Mutating a nanobody against a transport-associated protein

The target is a transport-associated protein from Pseudomonadota, or possibly one domain of it: MQTRYKLFTFSILLMSILTLSGCENYAEKTHESWVTPPPGAVYDDSTIFARITQAVQSDPVLQGAKVEIKVNDGNVVLSGTVNNEDQLTRVNMHTWIVDGVKKVDNQIVKK

The starting nanobody, numbered sequentially along its chain: EVQLVESGGGLVQPGRSLTLSCAASGFTSSSYLMGWYRQAPGKQRELVAAIFGDLAIYADSVKGRFTISRDNAKNSIYLQMNSLRPEDTALYYCARLSDRVTYDDDIYWGQGTQVTVSS

Predicted complex (target, then binder):
Amino acid sequence: MQTRYKLFTFSILLMSILTLSGCENYAEKTHESWVTPPPGAVYDDSTIFARITQAVQSDPVLQGAKVEIKVNDGNVVLSGTVNNEDQLTRVNMHTWIVDGVKKVDNQIVKK
Amino acid sequence: EVQLVESGGGLVQPGRSLTLSCAASGFTSSSYLMGWYRQAPGKQRELVAAIFGDLAIYADSVKGRFTISRDNAKNSIYLQMNSLRPEDTALYYCARLSDRVTYDDDIYWGQGTQVTVSS
Repeated sequence: MQTRYKLFTFSILLMSILTLSGCENYAEKTHESWVTPPPGAVYDDSTIFARITQAVQSDPVLQGAKVEIKVNDGNVVLSGTVNNEDQLTRVNMHTWIVDGVKKVDNQIVKK
Repeated sequence: EVQLVESGGGLVQPGRSLTLSCAASGFTSSSYLMGWYRQAPGKQRELVAAIFGDLAIYADSVKGRFTISRDNAKNSIYLQMNSLRPEDTALYYCARLSDRVTYDDDIYWGQGTQVTVSS
């Protein structure tokens, strides 16, 4: 199946350098957009956990919220309680923005 | 198809301002968590700011200097960068992160726009 990599060498000379991204022949489930992802580390689970924890603890709007965080292979489960919709939205935002997060299962209960 | 196109980068002196723009196509940007990330040479990519609805969050290093905003009519998000410092030098990326309505959790990135702050 390496043929599609070589197929572009002849006609798209300007794009030959871009083929180094390593994902273009089978675009992800969604589409064939070939924008090369920026280089960056996917954080491991312990770093994801620490980053979410720090973000939640540092947000003054989240005072009084009780958030439990579990991370496995970039899948985050959030549980606990919040007092209002703003807190719920902010916990969700702090979680999704962390590099390496693939999915978020938000089980937080609003009191 | 989903596309994100950043613009507005450039070379500026310390203390000056720039506005970055991210034009979205193939989706409605107001339905998603959208963000600006940056990566300096030799460093890991880091969040700069994110916006969902009326809520915005910022990295500590840019609070008070940068403002993220959205123009729904232009399907675009912006990053106003004031009081720029040499340590703000980086390639800045727009990202579409997540959507709770459709449960689409794919992340889409633009190609980036370079910001260089130097004397």

Every complex described here is a computed model, and every binding outcome is a prediction drawn from such models, not a measurement.

1. Q: Suppose someone mutates the binder's Ile51 to Phe, in CDR2. Would that be an upgrade for binding? A: No, a predicted downgrade. Ile51 only grazes the target's Met93, and with Phe the binder has no reliably modelled placement. So little direct contact is at stake that the larger ring may instead be disturbing the binder's own packing. The starting design remains the running best.

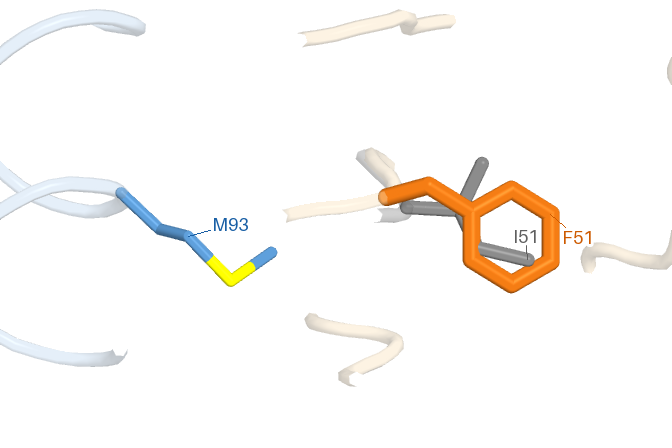
Ile51 to Phe, overlaid on the earlier pose near target Met93, with the old side chain gray, the new one orange and the target blue. Here and below, any dashes link polar atoms that lie close in one sampled model; a bond that most other predictions lack is treated as absent in the text.

2. Q: What is the binding consequence of mutating Leu97 to Val, in the binder's CDR3? A: Improvement, the prediction says. Leu97 rests against the target's Ile97, whereas Val meets its neighbor Trp96. The binder shifts, and its Ile57 loses touch with target Ile97. A shorter, branched side chain plausibly lets the two hydrophobic surfaces settle together more comfortably. Val97 is carried forward in the new running best.

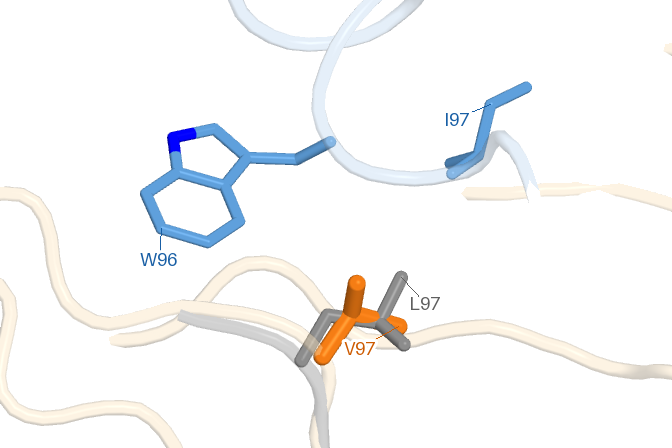
Leu97 to Val in the new pose, with target Trp96 and Ile97.

3. Q: True or false: Ala50 to Trp, in the binder's CDR2, would boost affinity for the target. A: False; predicted affinity falls sharply. The Ala methyl group lies at the very edge of contact with the target's Met93 and Ile97, and the Trp candidate cannot be placed with confidence. Whatever space exists there is probably too small for an indole ring, so Ala50 stays.

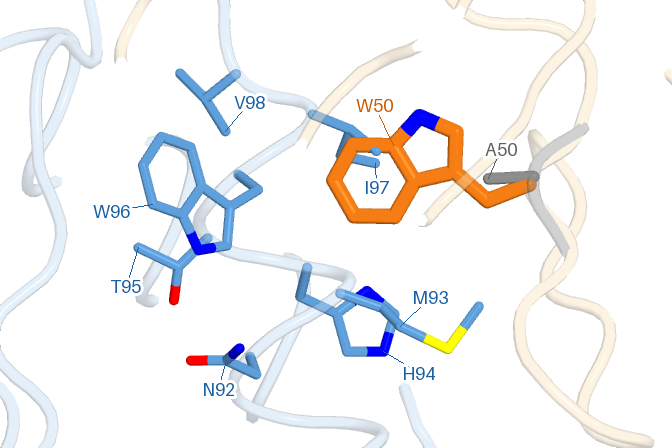
Ala50 to Trp, overlaid on the earlier pose, with the target stretch from Asn92 to Val98.

4. Q: Is Ile57 to Thr, also in the binder's CDR2, harmful or helpful? A: Very harmful, by prediction. Ile57 lies against the target's Met93 and His94, and with Thr no dependable binding arrangement emerges. Thr keeps the branched shape but is shorter and carries a hydroxyl, which suggests that this patch needs the fuller nonpolar surface of Ile. The running best is unchanged.

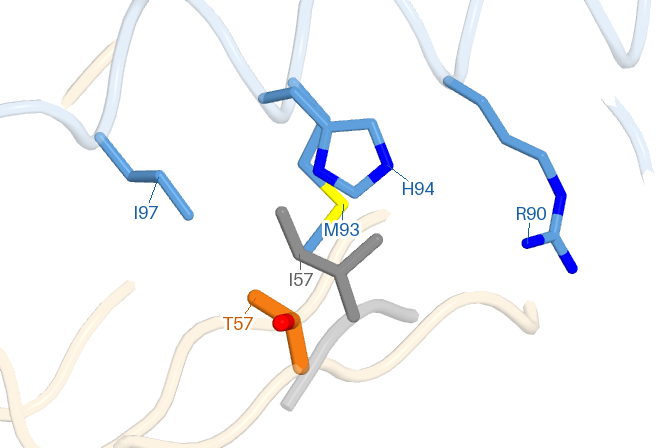
Ile57 to Thr, with target Arg90, Met93, His94 and Ile97.

5. Q: Could you tell me whether Ser98 to Leu, in CDR3, improves this binder's affinity? A: No, modelled affinity drops. Ser98 sits against the target's Trp96, but the Leu candidate docks differently and leaves its new side chain without a lasting target contact. Leu would ordinarily suit an aromatic neighbor, so its shape may be the difficulty at this point in the loop. The mutation is set aside.

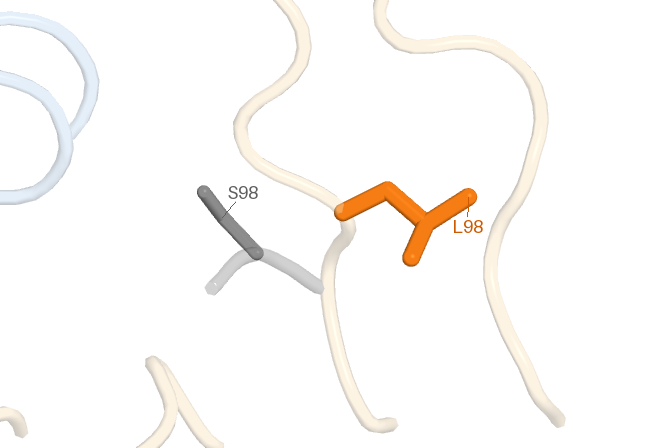
Ser98 to Leu in the new pose, with no target residue near enough to be drawn.

6. Q: Suppose the binder's Leu55 is mutated to Ile, in CDR2. Is that an upgrade? A: Yes, a large predicted upgrade. Leu55 touches the target's Asp86 and Thr89. With a shift in pose, Ile keeps both and adds Arg90 and Met93, spanning about two turns of the target helix. The two side chains are isomers, so the gain likely comes from shape, with the branch nearer the backbone fitting this helical face better. Ile55 joins Val97 in the running best.

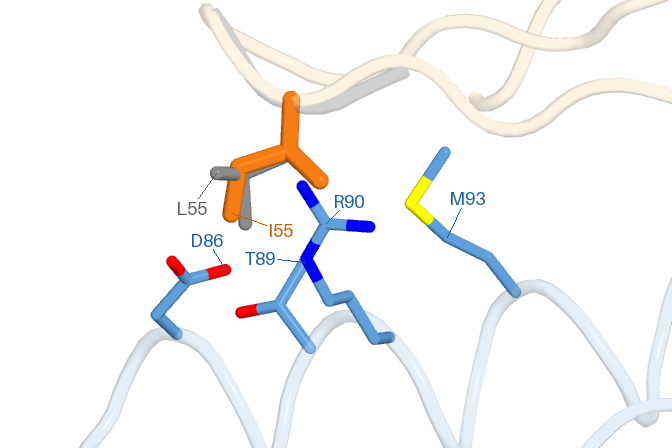
Leu55 to Ile in the new pose, with target Asp86, Thr89, Arg90 and Met93.

7. Q: What verdict describes the binding consequence of Ala56 to Thr, next door in the binder? A: None, in that predicted binding is about the same. Ala56 only brushes the target's Arg90, and Thr does no more, although the pose shifts. The added hydroxyl and methyl appear to find nothing useful at this edge of the interface. Ala56 is retained.

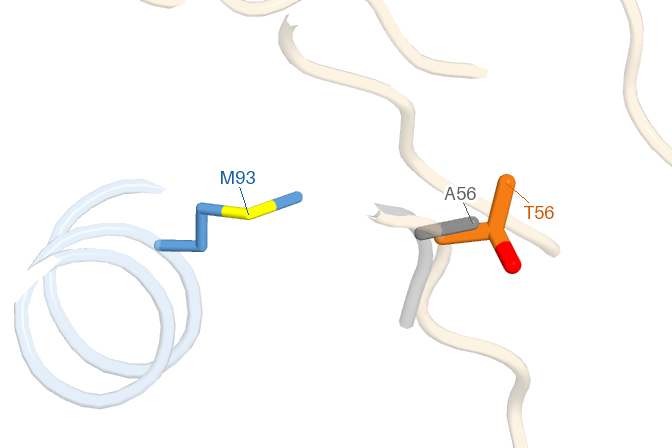
Ala56 to Thr, with target Met93.

8. Q: True or false: mutating the binder's Ile57 to Met would raise affinity. A: False; computed affinity goes down. Met keeps the contacts with the target's Met93 and His94 and also reaches Arg90, but the binder adopts a different pose. The longer, more flexible chain may hold this patch less precisely than Ile does, despite its extra reach. The running best keeps Ile57.

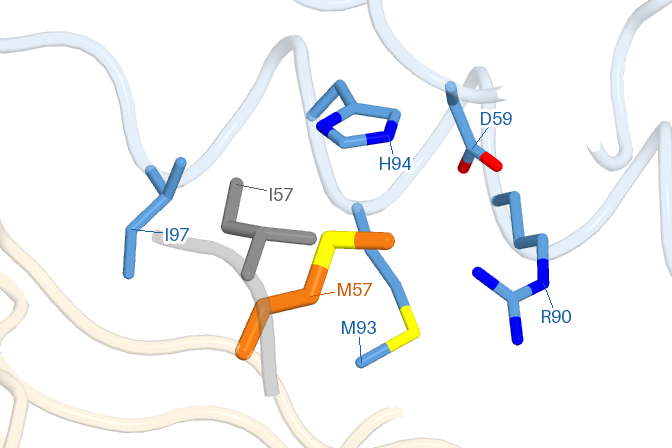
Ile57 to Met, with target Asp59, Arg90, Met93, His94 and Ile97.

9. Q: Is Leu33 to Phe, in the binder's CDR1, harmful or helpful? A: Strongly harmful, according to the prediction. Leu33 nestles against the target's Met93 and Trp96, and Phe touches both as well as Asn92. The contacts alone do not explain the loss, though a rigid ring could be crowding the middle of the interface. Leu33 stays.

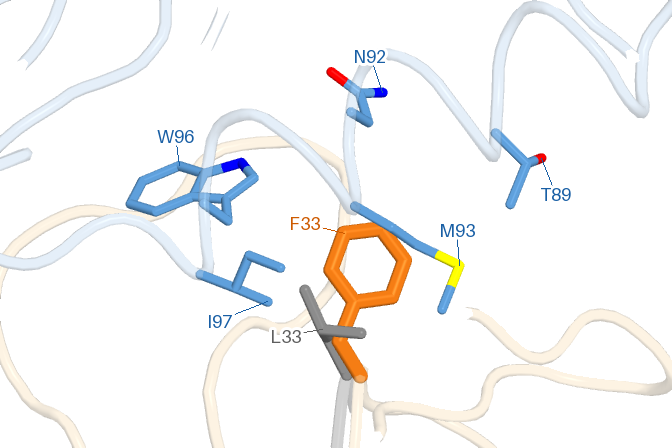
Leu33 to Phe, with target Thr89, Asn92, Met93, Trp96 and Ile97.

10. Q: Would you tell me whether Arg100 to Tyr, in CDR3, improves the binder's affinity? A: No, expected affinity is steady. Arg100 has no consistent partner on the target, while Tyr hydrogen-bonds to the backbone of target Thr89 and Met93 and leans on Asn92. Perhaps those gains only repay the cost of stripping water from polar groups and ordering the loop. The candidate is not kept.

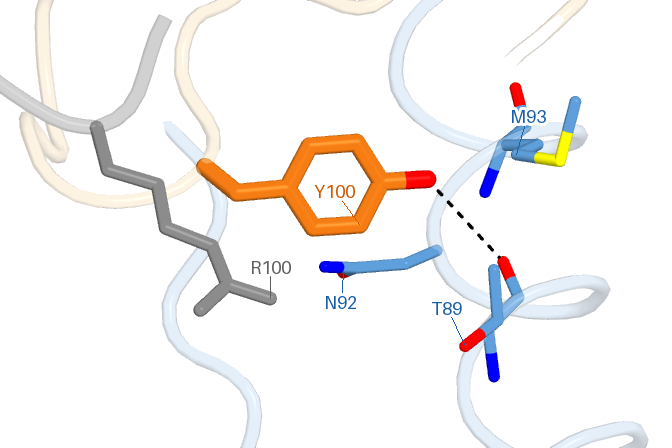
Arg100 to Tyr, with target Thr89, Asn92 and Met93.

11. Q: Suppose someone takes the binder's Leu33 to Val. Would binding get an upgrade? A: No, the models give a downgrade. Leu reaches both Met93 and Trp96 of the target, whereas Val reaches only Met93, and the pose shifts. With the larger Phe also faring worse, this position seems to call for the intermediate size of Leu, which remains in the running best.

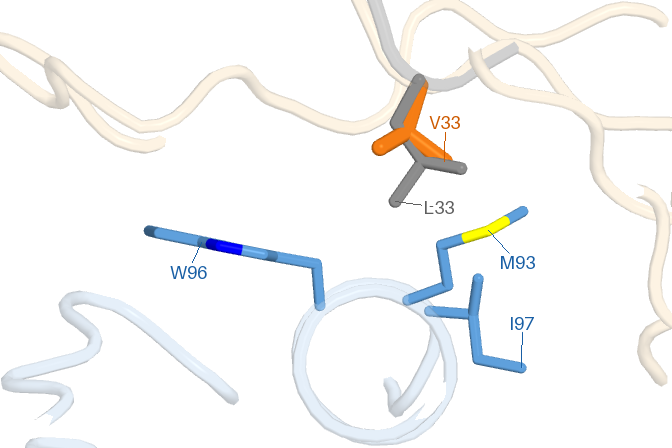
Leu33 to Val, with target Met93, Trp96 and Ile97.

12. Q: What effect does the binder mutation Ser98 to Ile have on binding? A: None to speak of, as predicted. Ile contacts the target's Trp96, as Ser does. Around that same ring, the binder's Tyr103 gains a contact and its Leu33 loses one, changes that may roughly cancel. Ile is tolerated better than Leu here, again pointing to shape, but it is not carried forward.

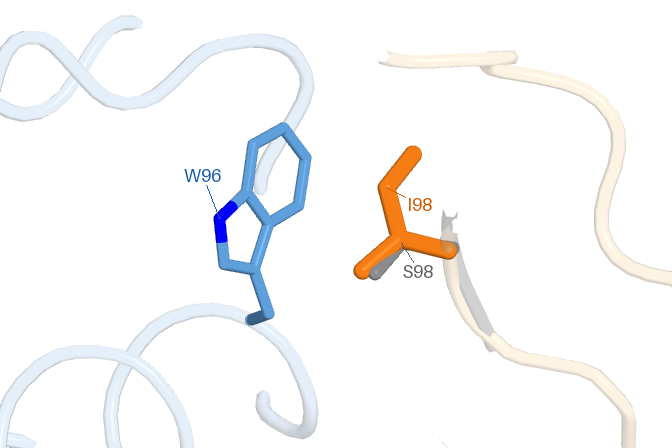
Ser98 to Ile in the new pose, with target Trp96.

13. Q: True or false: Phe52 to Trp, in CDR2, would boost the binder's affinity. A: False; predicted affinity stays about level. Phe52 lies on the target's Met93, and Trp extends to Asn92 and Trp96 too. There appears to be room for either aromatic ring, but the broader contact brings no clear benefit. The running best keeps Phe52.

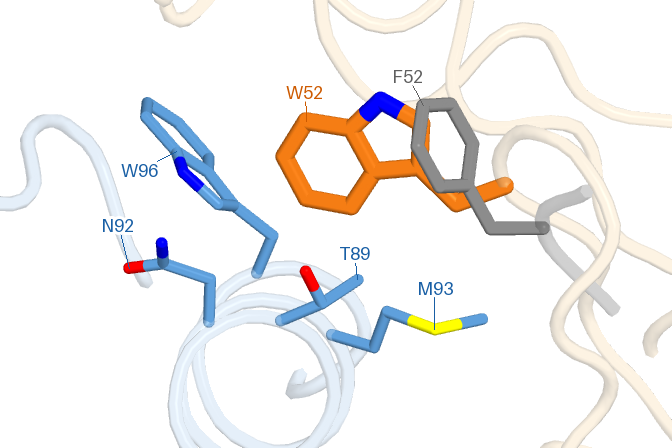
Phe52 to Trp, with target Thr89, Asn92, Met93 and Trp96.

14. Q: Is Asp106 to Ser, in the binder's CDR3, harmful or helpful? A: Neither, going by the prediction. Neither side chain holds a stable contact with the target, so the negative charge seems to matter little. Elsewhere, the binder's Gln44 gains a hydrogen bond to target Tyr43, without an evident net gain. Asp106 stays.

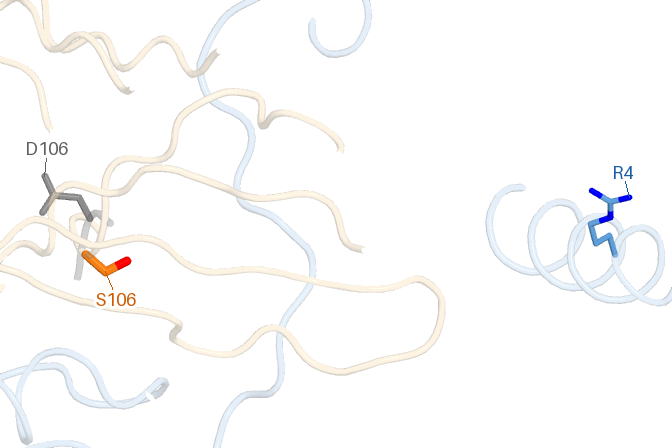
Asp106 to Ser, with target Arg4.

15. Q: May I ask whether Ser98 to Pro improves the affinity of this binder? A: Yes, predicted affinity improves. Pro keeps the contact with target Trp96, and the binder's Val101 now meets that ring while its Leu33 leaves it. Two hydrogen bonds appear, from the backbone of binder Asp99 to target Asn92 and from binder Gln44 to target Tyr43. Pro sits well against aromatic rings and restricts the backbone, so it may shape CDR3 in a way that Ser, Leu and Ile do not. Pro98 joins Ile55 and Val97 in the running best.

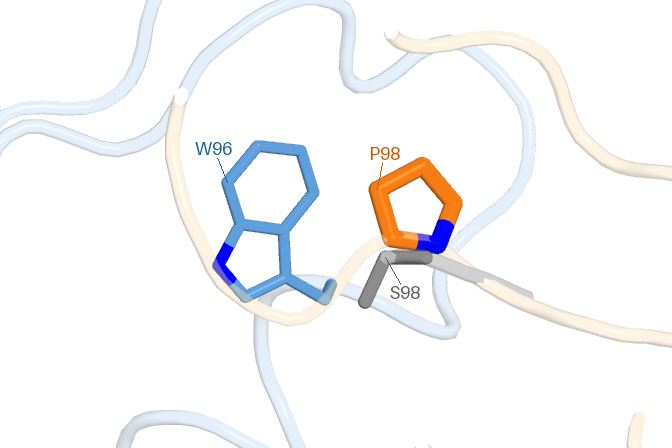
Ser98 to Pro, with target Trp96.

16. Q: With Pro98 now in the binder, what word describes the consequence of Leu33 to Phe? A: Decline, and a steep one in the models. Leu33 now contacts the target's Met93 and Ile97. Phe keeps Met93 but exchanges Ile97 for Asn92 and Trp96. A large loss in both backgrounds strengthens the inference that the ring itself fits poorly here. Leu33 is retained.

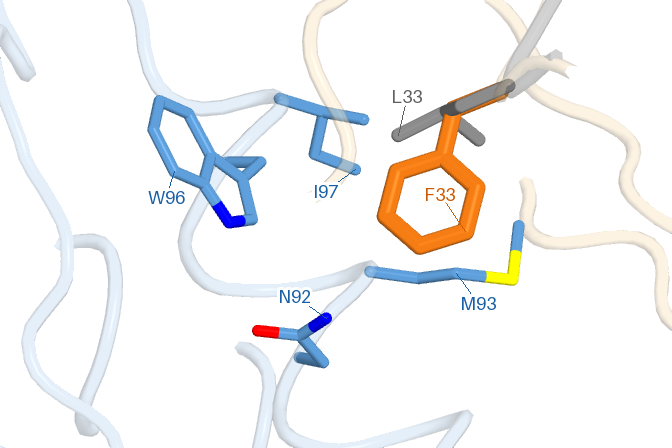
Leu33 to Phe, with target Asn92, Met93, Trp96 and Ile97.

17. Q: True or false: Arg100 to Tyr would raise the affinity of the Pro98 binder. A: False; modelled affinity goes down. Arg100 just skims target Trp96, while Tyr rests on target Asn92 without the backbone hydrogen bonds seen in candidate 10. Both hydrogen bonds that arrive with Pro98 disappear, as does the contact between binder Leu33 and target Ile97. A previously neutral mutation thus turns costly, possibly because the stiffer loop cannot accommodate it. Arg100 stays.

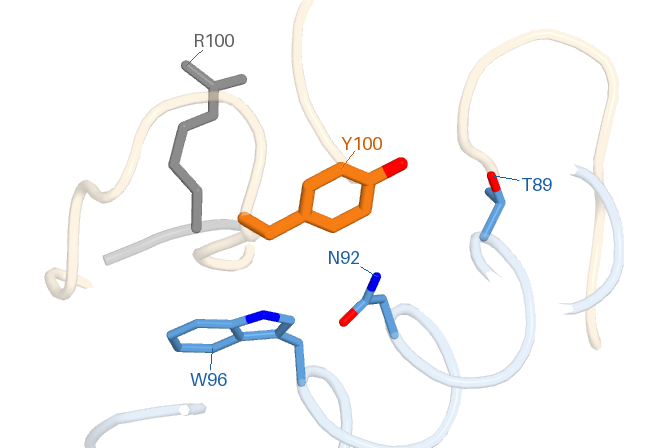
Arg100 to Tyr, with target Thr89, Asn92 and Trp96.

18. Q: Is Val97 to Leu, which restores the binder's original residue, harmful or helpful? A: Very harmful, the prediction indicates. Val97 by now touches both Trp96 and Ile97 of the target. Leu keeps only Trp96, and the binder sits in a different orientation. This agrees with candidate 2 and suggests that the compact Val lets the surrounding interface seat properly. The running best keeps it.

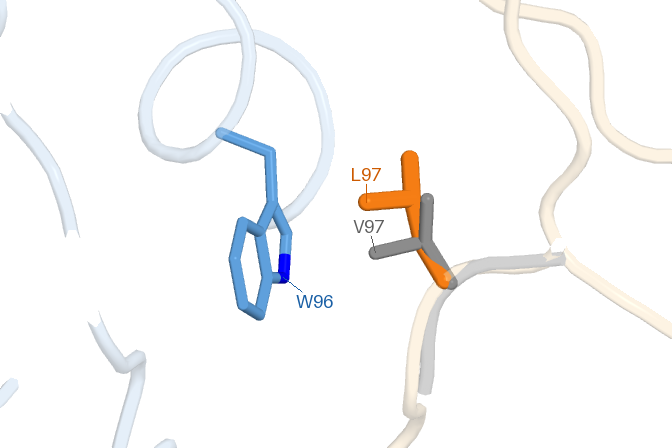
Val97 to Leu in the new pose, with target Trp96.

19. Q: Could you say whether Ile57 to Met improves affinity in the Pro98 binder? A: No, predicted affinity drops a long way. Met again adds target Arg90 to Met93 and His94, but the pose shifts and binder Ile55 loses target Asp86. The binder's Gln44 gives up target Ala41 and its hydrogen bond to Tyr43, touching Val42 instead. The longer side chain seems to gain one local contact at the expense of the wider fit, and Ile57 stays.

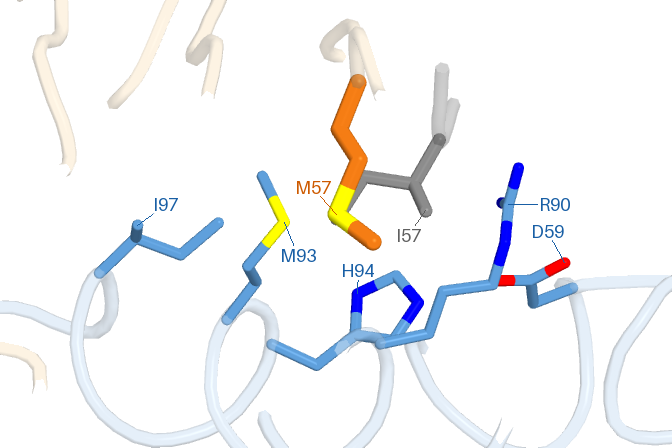
Ile57 to Met, beside target Asp59, Arg90, Met93, His94 and Ile97.

The best design overall is candidate 15, which carries Leu55 to Ile, Leu97 to Val and Ser98 to Pro: EVQLVESGGGLVQPGRSLTLSCAASGFTSSSYLMGWYRQAPGKQRELVAAIFGDIAIYADSVKGRFTISRDNAKNSIYLQMNSLRPEDTALYYCARVPDRVTYDDDIYWGQGTQVTVSS

Its interface is modelled with confidence, and it is predicted to bind far better than the starting nanobody.

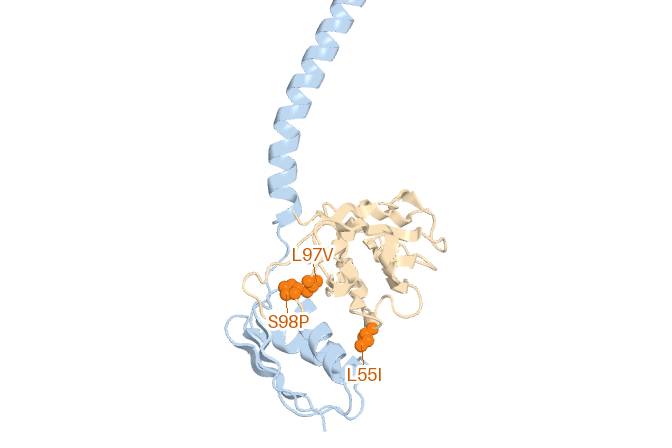
The final complex, with the target pale blue, the binder pale orange and the side chains that differ from the start as orange spheres.

For this target, the predictions favor closely fitted nonpolar side chains along the helical surface from Asp86 to Ile97, especially around its Met93, Trp96 and Ile97. In the binder, that means Ile55 along target Asp86, Thr89, Arg90 and Met93, and Ile57 on target Met93 and His94. Binder Leu33 and an aromatic residue at position 52 also cover target Met93. In CDR3, the compact Val97 and rigid Pro98 gather with Val101 around target Trp96, while the loop's backbone hydrogen-bonds to target Asn92.

The modelled framework contributes too, although no candidate mutates it. Binder Tyr37 hydrogen-bonds to the backbone of target Ile97, and binder Leu47 lies against that residue. Binder Arg45 forms a salt bridge with target Asp99, and binder Gln44, Asp60, Lys63 and Gln111 add hydrogen bonds.

The predictions disfavor Trp at binder position 50, Phe at 51, the larger Phe or smaller Val at 33, the polar Thr or flexible Met at 57, and Leu at 97 or 98. The mutations tried at 52, 56, 100 and 106 offer no predicted gain. Above all, they favor side chains of matching shape over larger ones that merely touch more of the target.